The starting design was a nanobody of 118 residues, set with all three CDR loops against the helices and neighbouring loops of an HTH-type transcriptional regulator from Bacillota. All structures and outcomes here were computed by prediction, and none was tested experimentally.

Target sequence: MENPELDKIRDEFTEIAGQLGVRLGLSRTVGQLYALLFLSDEPLCLDYMVERLKVSKGSVSTNIRELEKWGGVRKVWVKGSRKDFYEANPDTLKIVINRFKGGIQERINEMSGGIDRFEKALSKIENSLPVEEKKKAQFYKEKFRKVKKMQTLVNTFLKIIPKKIFL

Starting nanobody: QVKLEESGGGLVQAGGSLRLSCAASGSTSRIFLMGWFRQAPGKEREFVADILLRTGRTYYADSVKGRFTIYRDNYKNTVYLQMNSLKPEDTAVYYCNALAGGGITQYWGQGTQVTVSS

Here is the predicted structure of the unmutated complex.
């Protein structure tokens, strides 16, 4: 078990991602699995996902395959292990944006509000974390910054593209 | 940085019982799964049982279901394997195994011999 405060932030982000997944027409578990992998600095096996989400292994297996079909994650081979491992696709934000390009500005803004809260929570605990956990906190901050940057680009792009393209 | 110490192996007659213990020490905060493998002479190491430390979910090899029980002690980072109705084919070196992080990092104990006589 990692630092309890970092675990709480990760679990809360995962929960919000599940809710967003449902609003986007995906399963709650698909959204949660993506969040776990998005925040991970290494590939994750199914047993780890079962442990973190407290759902059945069958449910994890079904939903990770759905997420793989959508291009959000990919299977990776780990030498010396018979277990299946997955990682988030490095182009996932582009994939999400393209899938929901005609989506509502409100969905993107909901994520932005959540990201600000998570960054604030991380800043609150960062200096009290052990060295290895500080690296994870910094990694999370980079991930959150990327999401905010992409949200800003999408918002700007949606505001100007129809006018600019047709002129 | 994780050390696994097995104990509880030994010699027992068929039909008897033993309890193995595995205590994890060191940087154990990232361990999420602990379990047991065994290796008989001339055979491949095979899975026996494991337990997810947070949820308590357990998994068993078919060859030991109903005879072996794995459980954990949350305070000591220790797992136990209760082995009942032991058979000579259970004779092997039993290894504790722990998975950390997302499952890529593995730790192994040095093994404890279990010998079941006829």
């Amino acid at each position: 078990m990692e630092n309890p405060e970092l675990d709480k932030i990760r679990d809360e982000f995962t929960e919000i991602a599940g809710q967003l997944g449902v609003r986007l027409g995906l399963s709650r578990t698909v959204g949660q699995l993506y969040a776990l992998l998005f925040l991970s600095d290494e590939p994750l096996c199914l047993d780890y996902m079962v442990e973190r989400l407290k759902v059945s292994k069958g449910s994890v297996s079904t939903n990770i395959r759905e997420l793989e079909k959508w291009g959000g994650v990919r299977k990776v081979w780990v030498k010396g292990s018979r277990k299946d491992f997955y990682e988030a696709n490095p182009d996932t934000l582009k994939i999400v944006i393209n899938r929901f390009k005609g989506g509502i500005q409100e969905r993107i803004n909901e994520m932005s509000g959540g990201i600000d809260r998570f960054e604030k929570a991380l800043s609150k605990i960062e200096n009290s974390l052990p060295v290895e956990e500080k690296k994870k906190a910094q990694f999370y901050k980079e991930k959150f910054r990327k999401v905010k940057k992409m949200q800003t680009l999408v918002n700007t792009f949606l505001k100007i593209i129809p006018k600019k393209i047709f002129l | 940085q994780v050390k696994l110490e097995e104990s509880g192996g030994g010699l027992v007659q068929a039909g008897g019982s033993l309890r193995l213990s595995c205590a994890a020490s060191g940087s154990t905060s990232r361990i999420f799964l602990m379990g047991w493998f065994r290796q008989a002479p001339g055979k491949e190491r095979e899975f026996v049982a494991d337990i997810l430390l947070r949820t308590g979910r357990t998994y068993y090899a078919d060859s030991v279901k109903g005879r072996f029980t794995i459980y954990r002690d949350n305070y000591k980072n220790t797992v136990y394997l209760q082995m009942n109705s032991l058979k000579p084919e259970d004779t092997a070196v039993y290894y504790c195994n722990a998975l950390a992080g997302g499952g890529i990092t593995q730790y192994w104990g040095q093994g404890t011999q279990v010998t079941v006589s006829s």

Numbering runs sequentially along each chain, with no antibody scheme. In CDR1, Phe32 lay against the target's Cys45, Asp47 and Tyr48, while Arg30 formed salt bridges with its Glu2 and Glu42. CDR2 covered the helix bearing target Val50 and Glu51, and CDR3 ran along the target loop from Glu42 to Cys45. Mutations always refer to the binder, and each variant was built on the reference, the best design up to that point.

The first variant was Gly102→Arg/Gly103→Asn, in CDR3. Gly102 had hydrogen-bonded through its backbone to target Glu42 and Cys45, while Gly103 had grazed Cys45 and Phe85. The pair was predicted to reduce binding sharply, and no reliable pose emerged. Glycine allows a close approach and unusual backbone angles, either of which this loop may have needed.

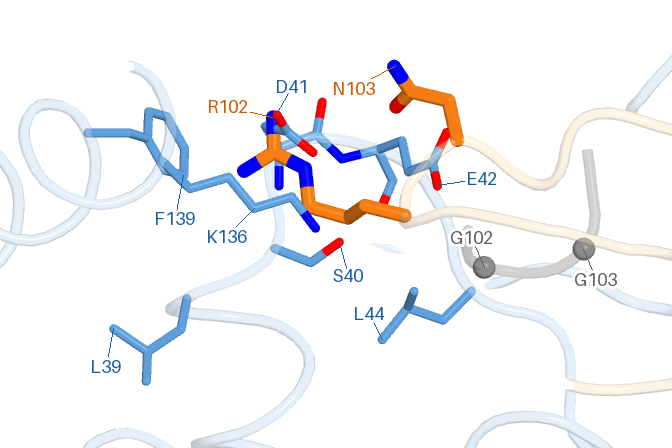
Gly102→Arg/Gly103→Asn overlaid on the reference pose near target Asp41, Glu42 and Leu44, with old side chains gray, new ones orange and target residues blue. Only one of the repeated predictions is pictured each time, with dashes for its possible hydrogen bonds; a bond that most other predictions lack is treated as absent in the text.

Leu53→Phe/Gly101→Arg changed a CDR2 residue that had brushed target Glu51 and a CDR3 residue that had brushed Glu42 and Tyr48. In the prediction it looked like a far worse binder than the reference. Its placement was uncertain, and the faint original contacts did not explain the loss.

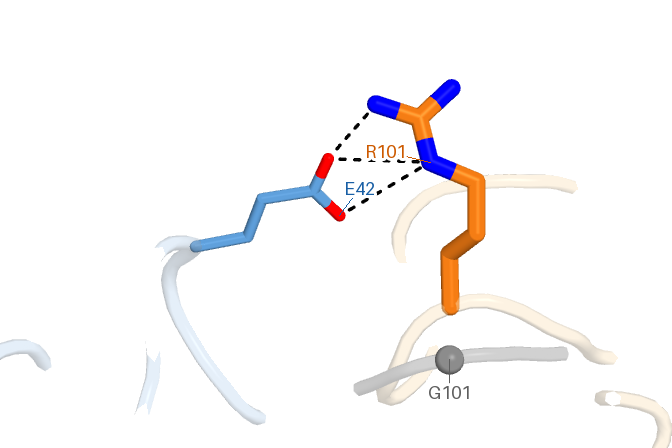
Gly101→Arg beside target Glu42.

Ser29→Gly/Gly103→Arg altered a serine whose backbone had bonded to that of target Met1, along with the glycine near Cys45 and Phe85. The binder's modelled hold loosened greatly, leaving no dependable pose. Glycine at 29 could in principle have kept the backbone bond, so crowding at 103 was a plausible cause.

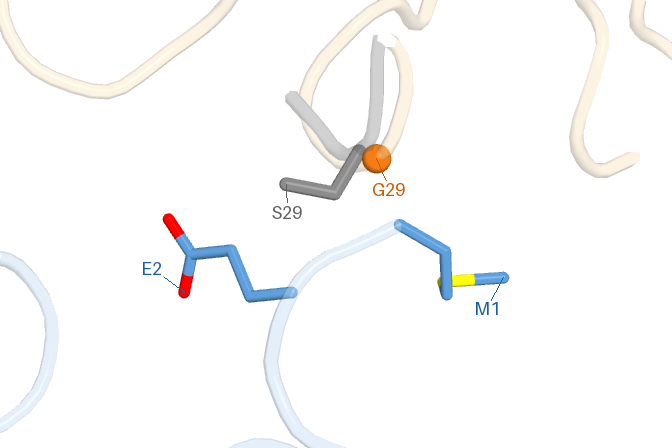
Ser29→Gly overlaid on the reference pose by target Met1 and Glu2.

Phe32→Leu/Tyr59→Arg/Gly102→Arg replaced the ring on target Cys45, Asp47 and Tyr48, a tyrosine at the fringe of Asp47, Val50 and Lys57, and the glycine bonded to Glu42 and Cys45. This variant showed much poorer predicted binding and could not be placed with confidence. Two central contacts had been altered at once, and either might have accounted for it.

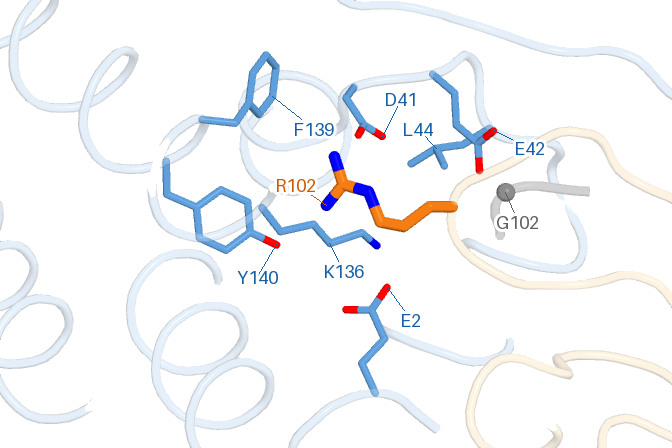
Gly102→Arg overlaid on the reference pose near target Glu2, Asp41 and Glu42.

Next came Leu33→Gln/Arg54→Trp/Gly102→Asn. Leu33 had rested on target Asp47, and Gly102 had bonded to Glu42 and Cys45. Arg54 had touched Met1, held Glu51 and formed a salt bridge with Asp11, though close to the target's positive Arg52 and Lys54. Carrying these mutations, the binder was expected to bind far worse, and its pose was unresolved. Disturbance of Gly102 was again a possible cause, alongside the bulky tryptophan.

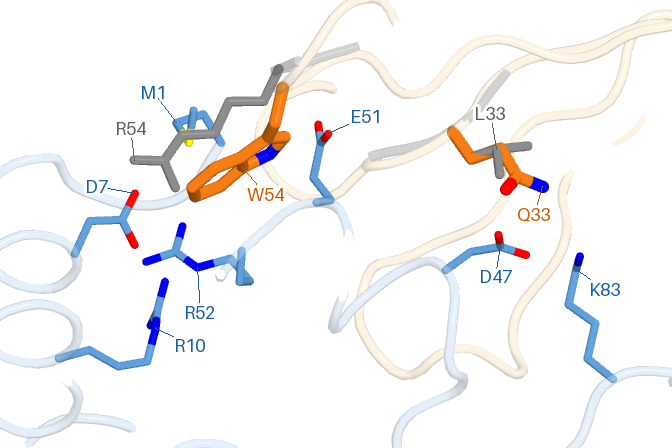
Arg54→Trp/Leu33→Gln overlaid on the reference pose near target Met1, Asp47, Glu51 and Arg52.

Leu33→Gly/Tyr59→Gly removed the side chain on target Asp47 and the ring skimming Asp47, Val50 and Lys57. Predicted affinity stayed about at baseline. Neither glycine kept a steady contact, but binder Phe32 now reached target Glu51 and binder Arg57 settled on Val50. The old side chains seemed dispensable, perhaps because others compensated. The starting design remained the reference.

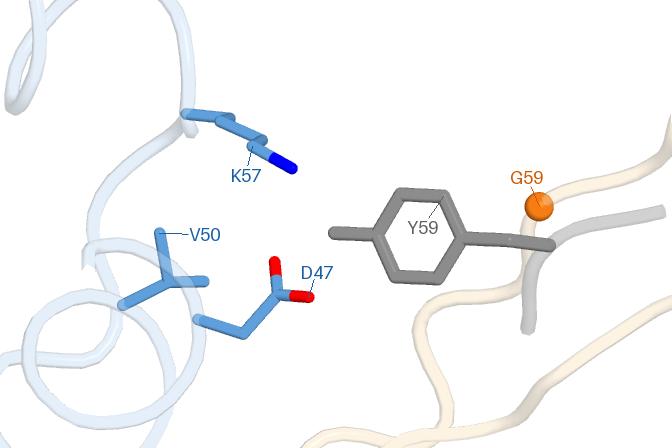
Tyr59→Gly near target Asp47, Val50 and Lys57.

Phe32→Tyr/Gly102→Ser added a hydroxyl to the ring on target Cys45, Asp47 and Tyr48, and a small side chain to the glycine bonded to Glu42 and Cys45. The computed effect was a steep fall in binding, with no trustworthy pose. Such modest additions suggested that at least one of these sites had little room to spare.

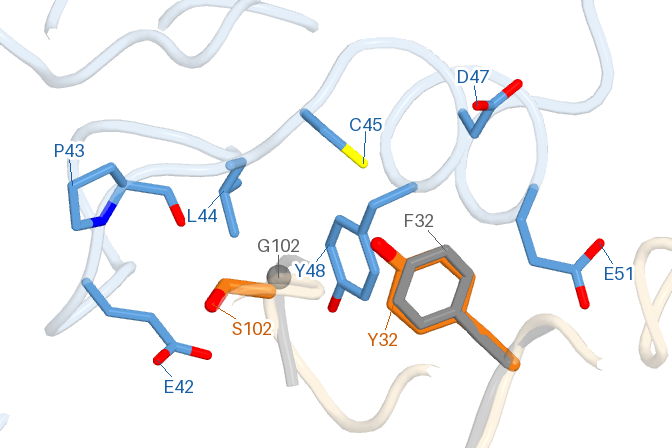
Gly102→Ser/Phe32→Tyr overlaid on the reference pose along target Glu42 to Cys45, Asp47 and Tyr48.

Arg30→Ile/Ile104→Lys replaced the arginine paired with target Glu2 and Glu42, near Lys136, and the isoleucine lying on Glu42, Pro43, Val78 and Phe85. The variant was predicted to be a worse binder than the reference, and its position was uncertain. Isoleucine could not keep the salt bridges, and lysine probably suited the largely nonpolar patch poorly.

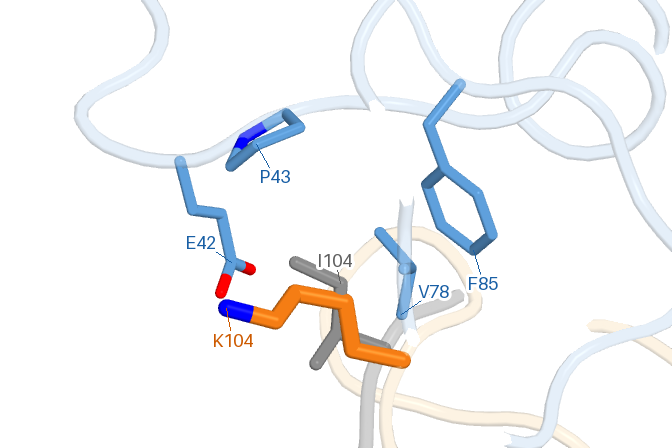
Ile104→Lys near target Glu42, Pro43, Val78 and Phe85.

In Ser29→His/Arg57→Tyr/Gly103→Leu, the serine had bonded to the backbone of target Met1, the arginine had skimmed Val50 and Lys54 to Ser56, and the glycine had grazed Cys45 and Phe85. The predicted grip weakened greatly, and no pose was convincing. As with earlier variants, a side chain at 103 may have distorted CDR3.

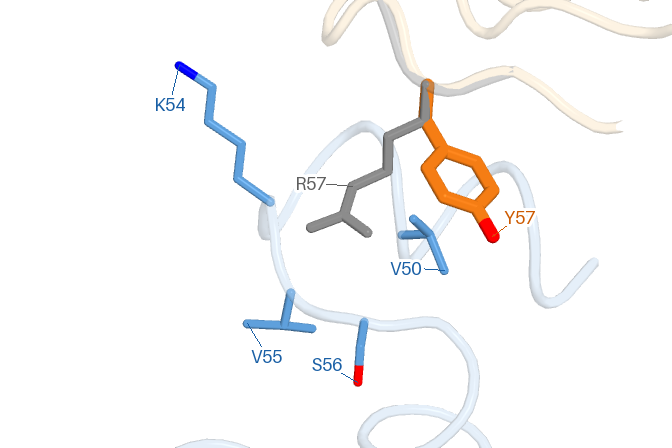
Arg57→Tyr overlaid on the reference pose by target Val50, Lys54, Val55 and Ser56.

Thr55→Leu/Arg57→Gln changed that same arginine and a threonine that had packed on target Glu51 and Lys54, hydrogen-bonding to Glu51 through both backbone and side chain. The variant showed better predicted binding and became the reference. Leu55 gave up the side-chain bond, kept the other contacts and reached Val50, which Gln57 only brushed. Extra nonpolar packing probably helped, as might removing a positive charge near target Lys54.

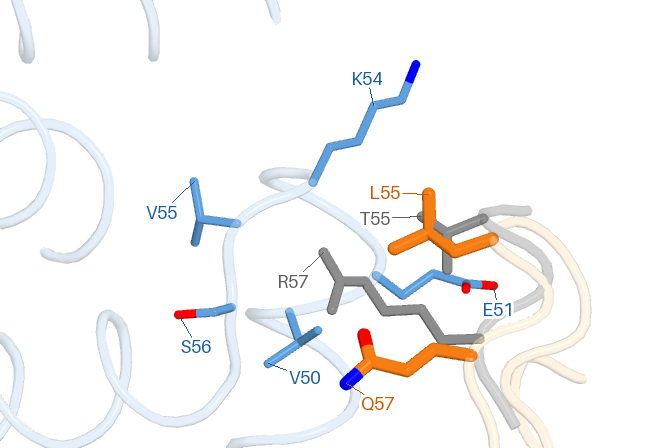
Thr55→Leu/Arg57→Gln beside target Val50, Glu51 and Lys54.

Phe32→Leu/Ile104→Trp shrank the residue on target Cys45, Asp47 and Tyr48 and enlarged the one on Pro43, Val78 and Phe85. With this pair, the binder was modelled to bind far worse than the reference and had no reliable placement. Leucine may have covered too little of its site, or tryptophan may have been too large for its own.

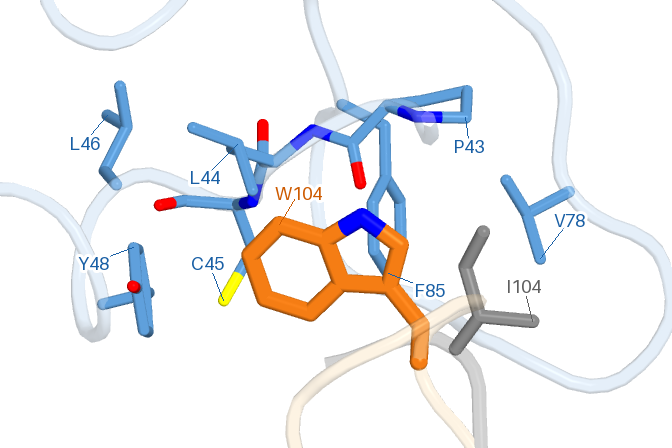
Ile104→Trp overlaid on the reference pose near target Pro43, Val78 and Phe85.

Leu55→Phe/Gly102→Pro replaced the leucine on target Val50, Glu51 and Lys54 and the glycine bonded to Glu42 and Cys45. It lowered predicted affinity relative to the reference. The binder moved to a different pose, in which Pro102 lay on target Trp70 and Phe55 had no steady partner. Proline lacks a backbone NH and restricts the chain, which may have broken the original pairing.

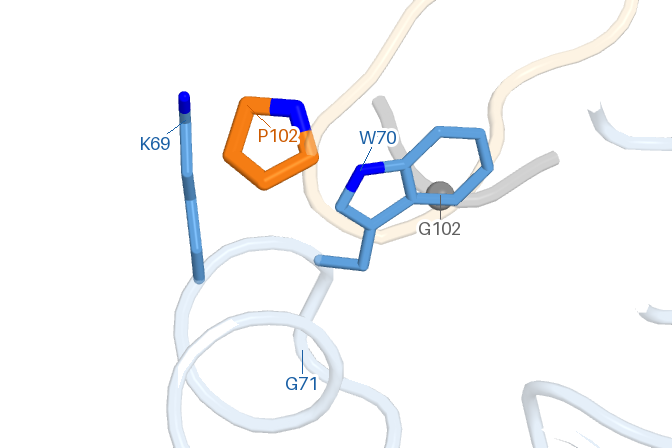
Gly102→Pro near target Lys69, Trp70 and Gly71, with the reference binder overlaid on the variant's pose.

Leu33→Met/Tyr59→Glu changed a leucine that now only grazed target Asp47 and Lys83 and a tyrosine with no steady contact left. The mutations were predicted to boost binding, and both were carried forward. Met33 packed on Asp47, binder Ile104 regained contact with Glu42, and Glu59 formed a salt bridge with target Lys57. That bridge and the closer packing presumably outweighed repulsion between Glu59 and nearby Asp47.

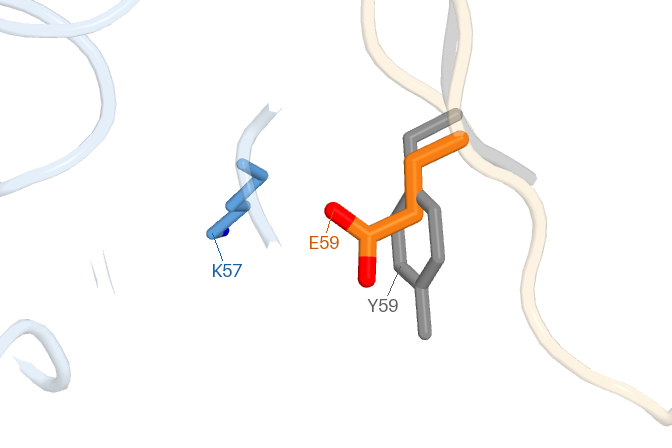
Tyr59→Glu beside target Lys57.

Leu53→Arg/Arg54→Glu/Ile104→Ala followed. Leu53 had brushed target Glu51, Arg54 had packed on it and bonded to it through the backbone, and Ile104 had covered Glu42, Pro43, Val78 and Phe85. This variant looked like a better binder in the prediction and became the reference. Arg53 added a backbone hydrogen bond to Glu51, Glu54 kept the arginine's contacts, and Ala104 retained only Phe85. The new bond may have helped, although no mutation could be credited separately.

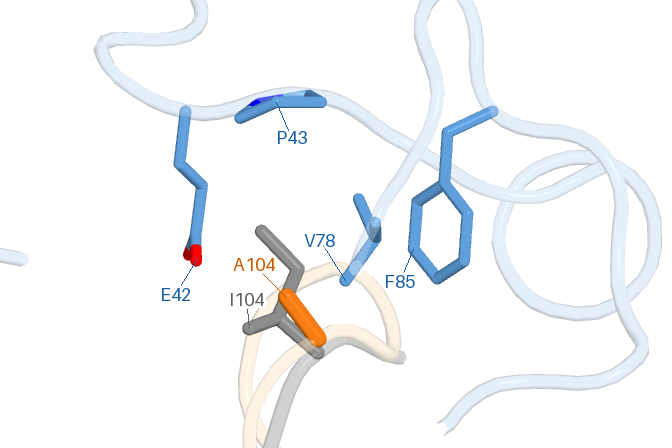
Ile104→Ala near target Glu42, Pro43, Val78 and Phe85.

Phe32→Tyr/Glu54→Arg/Gly103→Ile altered the ring on target Cys45, Asp47 and Tyr48, the glutamate on Glu51, and the glycine skirting Cys45 and Phe85. The computed hold on the target slackened greatly, and the pose became uncertain. Earlier references had accommodated arginine at 54, so positions 32 and 103 were the likelier causes.

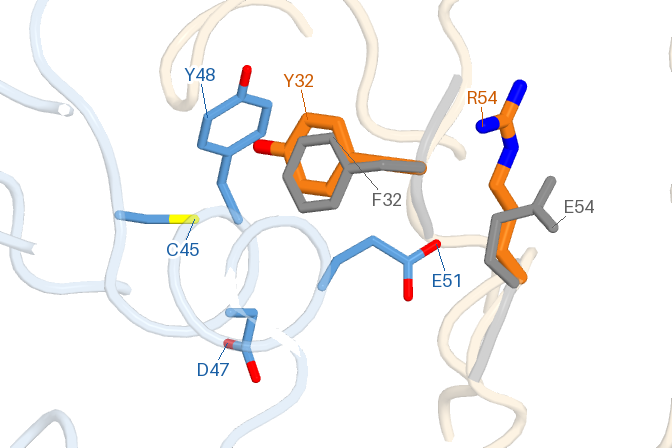
Phe32→Tyr/Glu54→Arg overlaid on the reference pose by target Cys45, Asp47, Tyr48 and Glu51.

Glu54→Asp/Gly102→Arg shortened the residue on target Glu51 and replaced the glycine bonded to Glu42 and Cys45. Predicted binding was much poorer. Asp54 kept its contacts and formed a salt bridge with target Lys54, but sat near the like charge of Glu51, which binder Leu55 no longer packed on. Arg102 formed salt bridges with target Glu2 and Asp41 and lay on Glu42, Leu44 and Tyr48, close to the positive Arg10. Its backbone bonds were gone, although binder Gly103 picked up one to Glu42. The new salt bridges apparently could not make up for the lost pairing with Cys45 and the added repulsions.

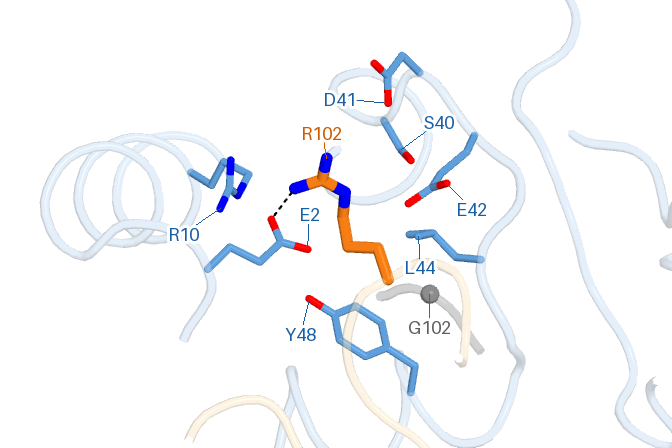
Gly102→Arg among target Glu2, Arg10, Asp41, Glu42, Leu44 and Tyr48.

Phe32→Ile/Glu54→Lys/Glu59→Trp replaced the ring on target Cys45, Asp47 and Tyr48, the glutamate on Glu51, and the glutamate paired with Lys57 near Asp47. So mutated, the binder was expected to bind far worse, and no pose could be trusted. Losing both the aromatic ring and the salt bridge was a likely explanation.

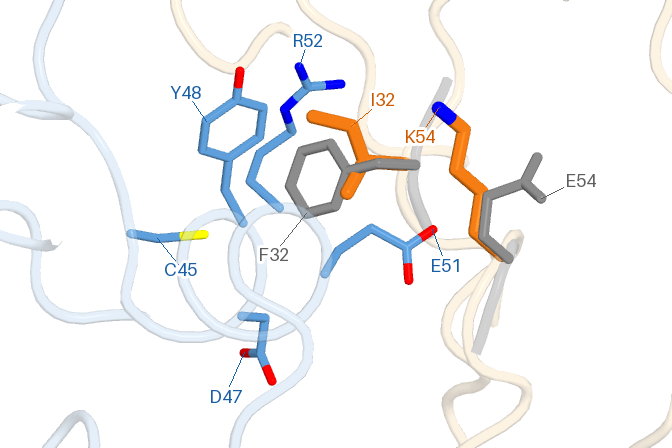
Phe32→Ile/Glu54→Lys overlaid on the reference pose near target Cys45, Asp47, Tyr48 and Glu51.

The best design overall therefore carried Leu33→Met/Leu53→Arg/Arg54→Glu/Thr55→Leu/Arg57→Gln/Tyr59→Glu/Ile104→Ala. It was predicted to bind far better than the starting nanobody, with moderate confidence in its interface.

Final nanobody: QVKLEESGGGLVQAGGSLRLSCAASGSTSRIFMMGWFRQAPGKEREFVADILRELGQTEYADSVKGRFTIYRDNYKNTVYLQMNSLKPEDTAVYYCNALAGGGATQYWGQGTQVTVSS

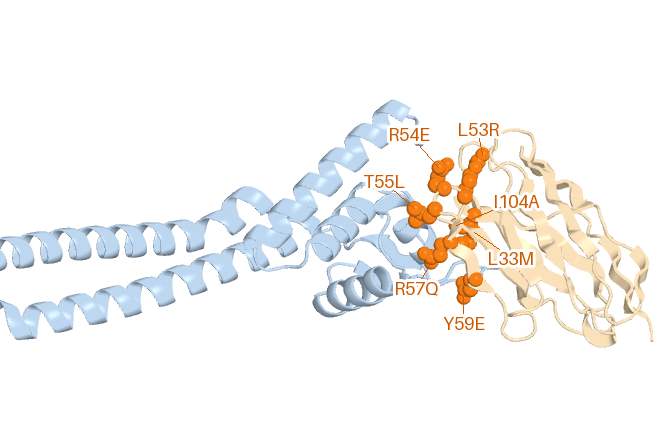
The whole final complex, with the target pale blue, the binder pale orange and side chains that differ from the start as orange spheres.

For this target, the predictions favored keeping the binder's Phe32 on target Cys45, Asp47 and Tyr48, and its Gly102 bonded through the backbone to Glu42 and Cys45, with Gly103 alongside. Every variant that changed one of these residues fared worse, although always in company with other mutations. The final interface also used Arg30 against target Glu2 and Glu42, Asp50 against Arg82 and Lys83, Phe37 and Phe47 on Arg82, and Leu99 on Lys83. Of these, only Arg30 was ever varied.

The predicted gains all involved CDR2. They favored leucine at 55 beside Leu52 over target Val50 and Glu51, backbone hydrogen bonds from positions 53 to 55 to Glu51, and an acidic residue at 59 facing Lys57. Methionine suited position 33, neutral glutamine suited 57, and alanine sufficed at 104. The changes to avoid were side chains on the CDR3 glycines, substitutes for Phe32, probably charge or extra bulk at 104, and salt bridges bought at the cost of backbone pairing.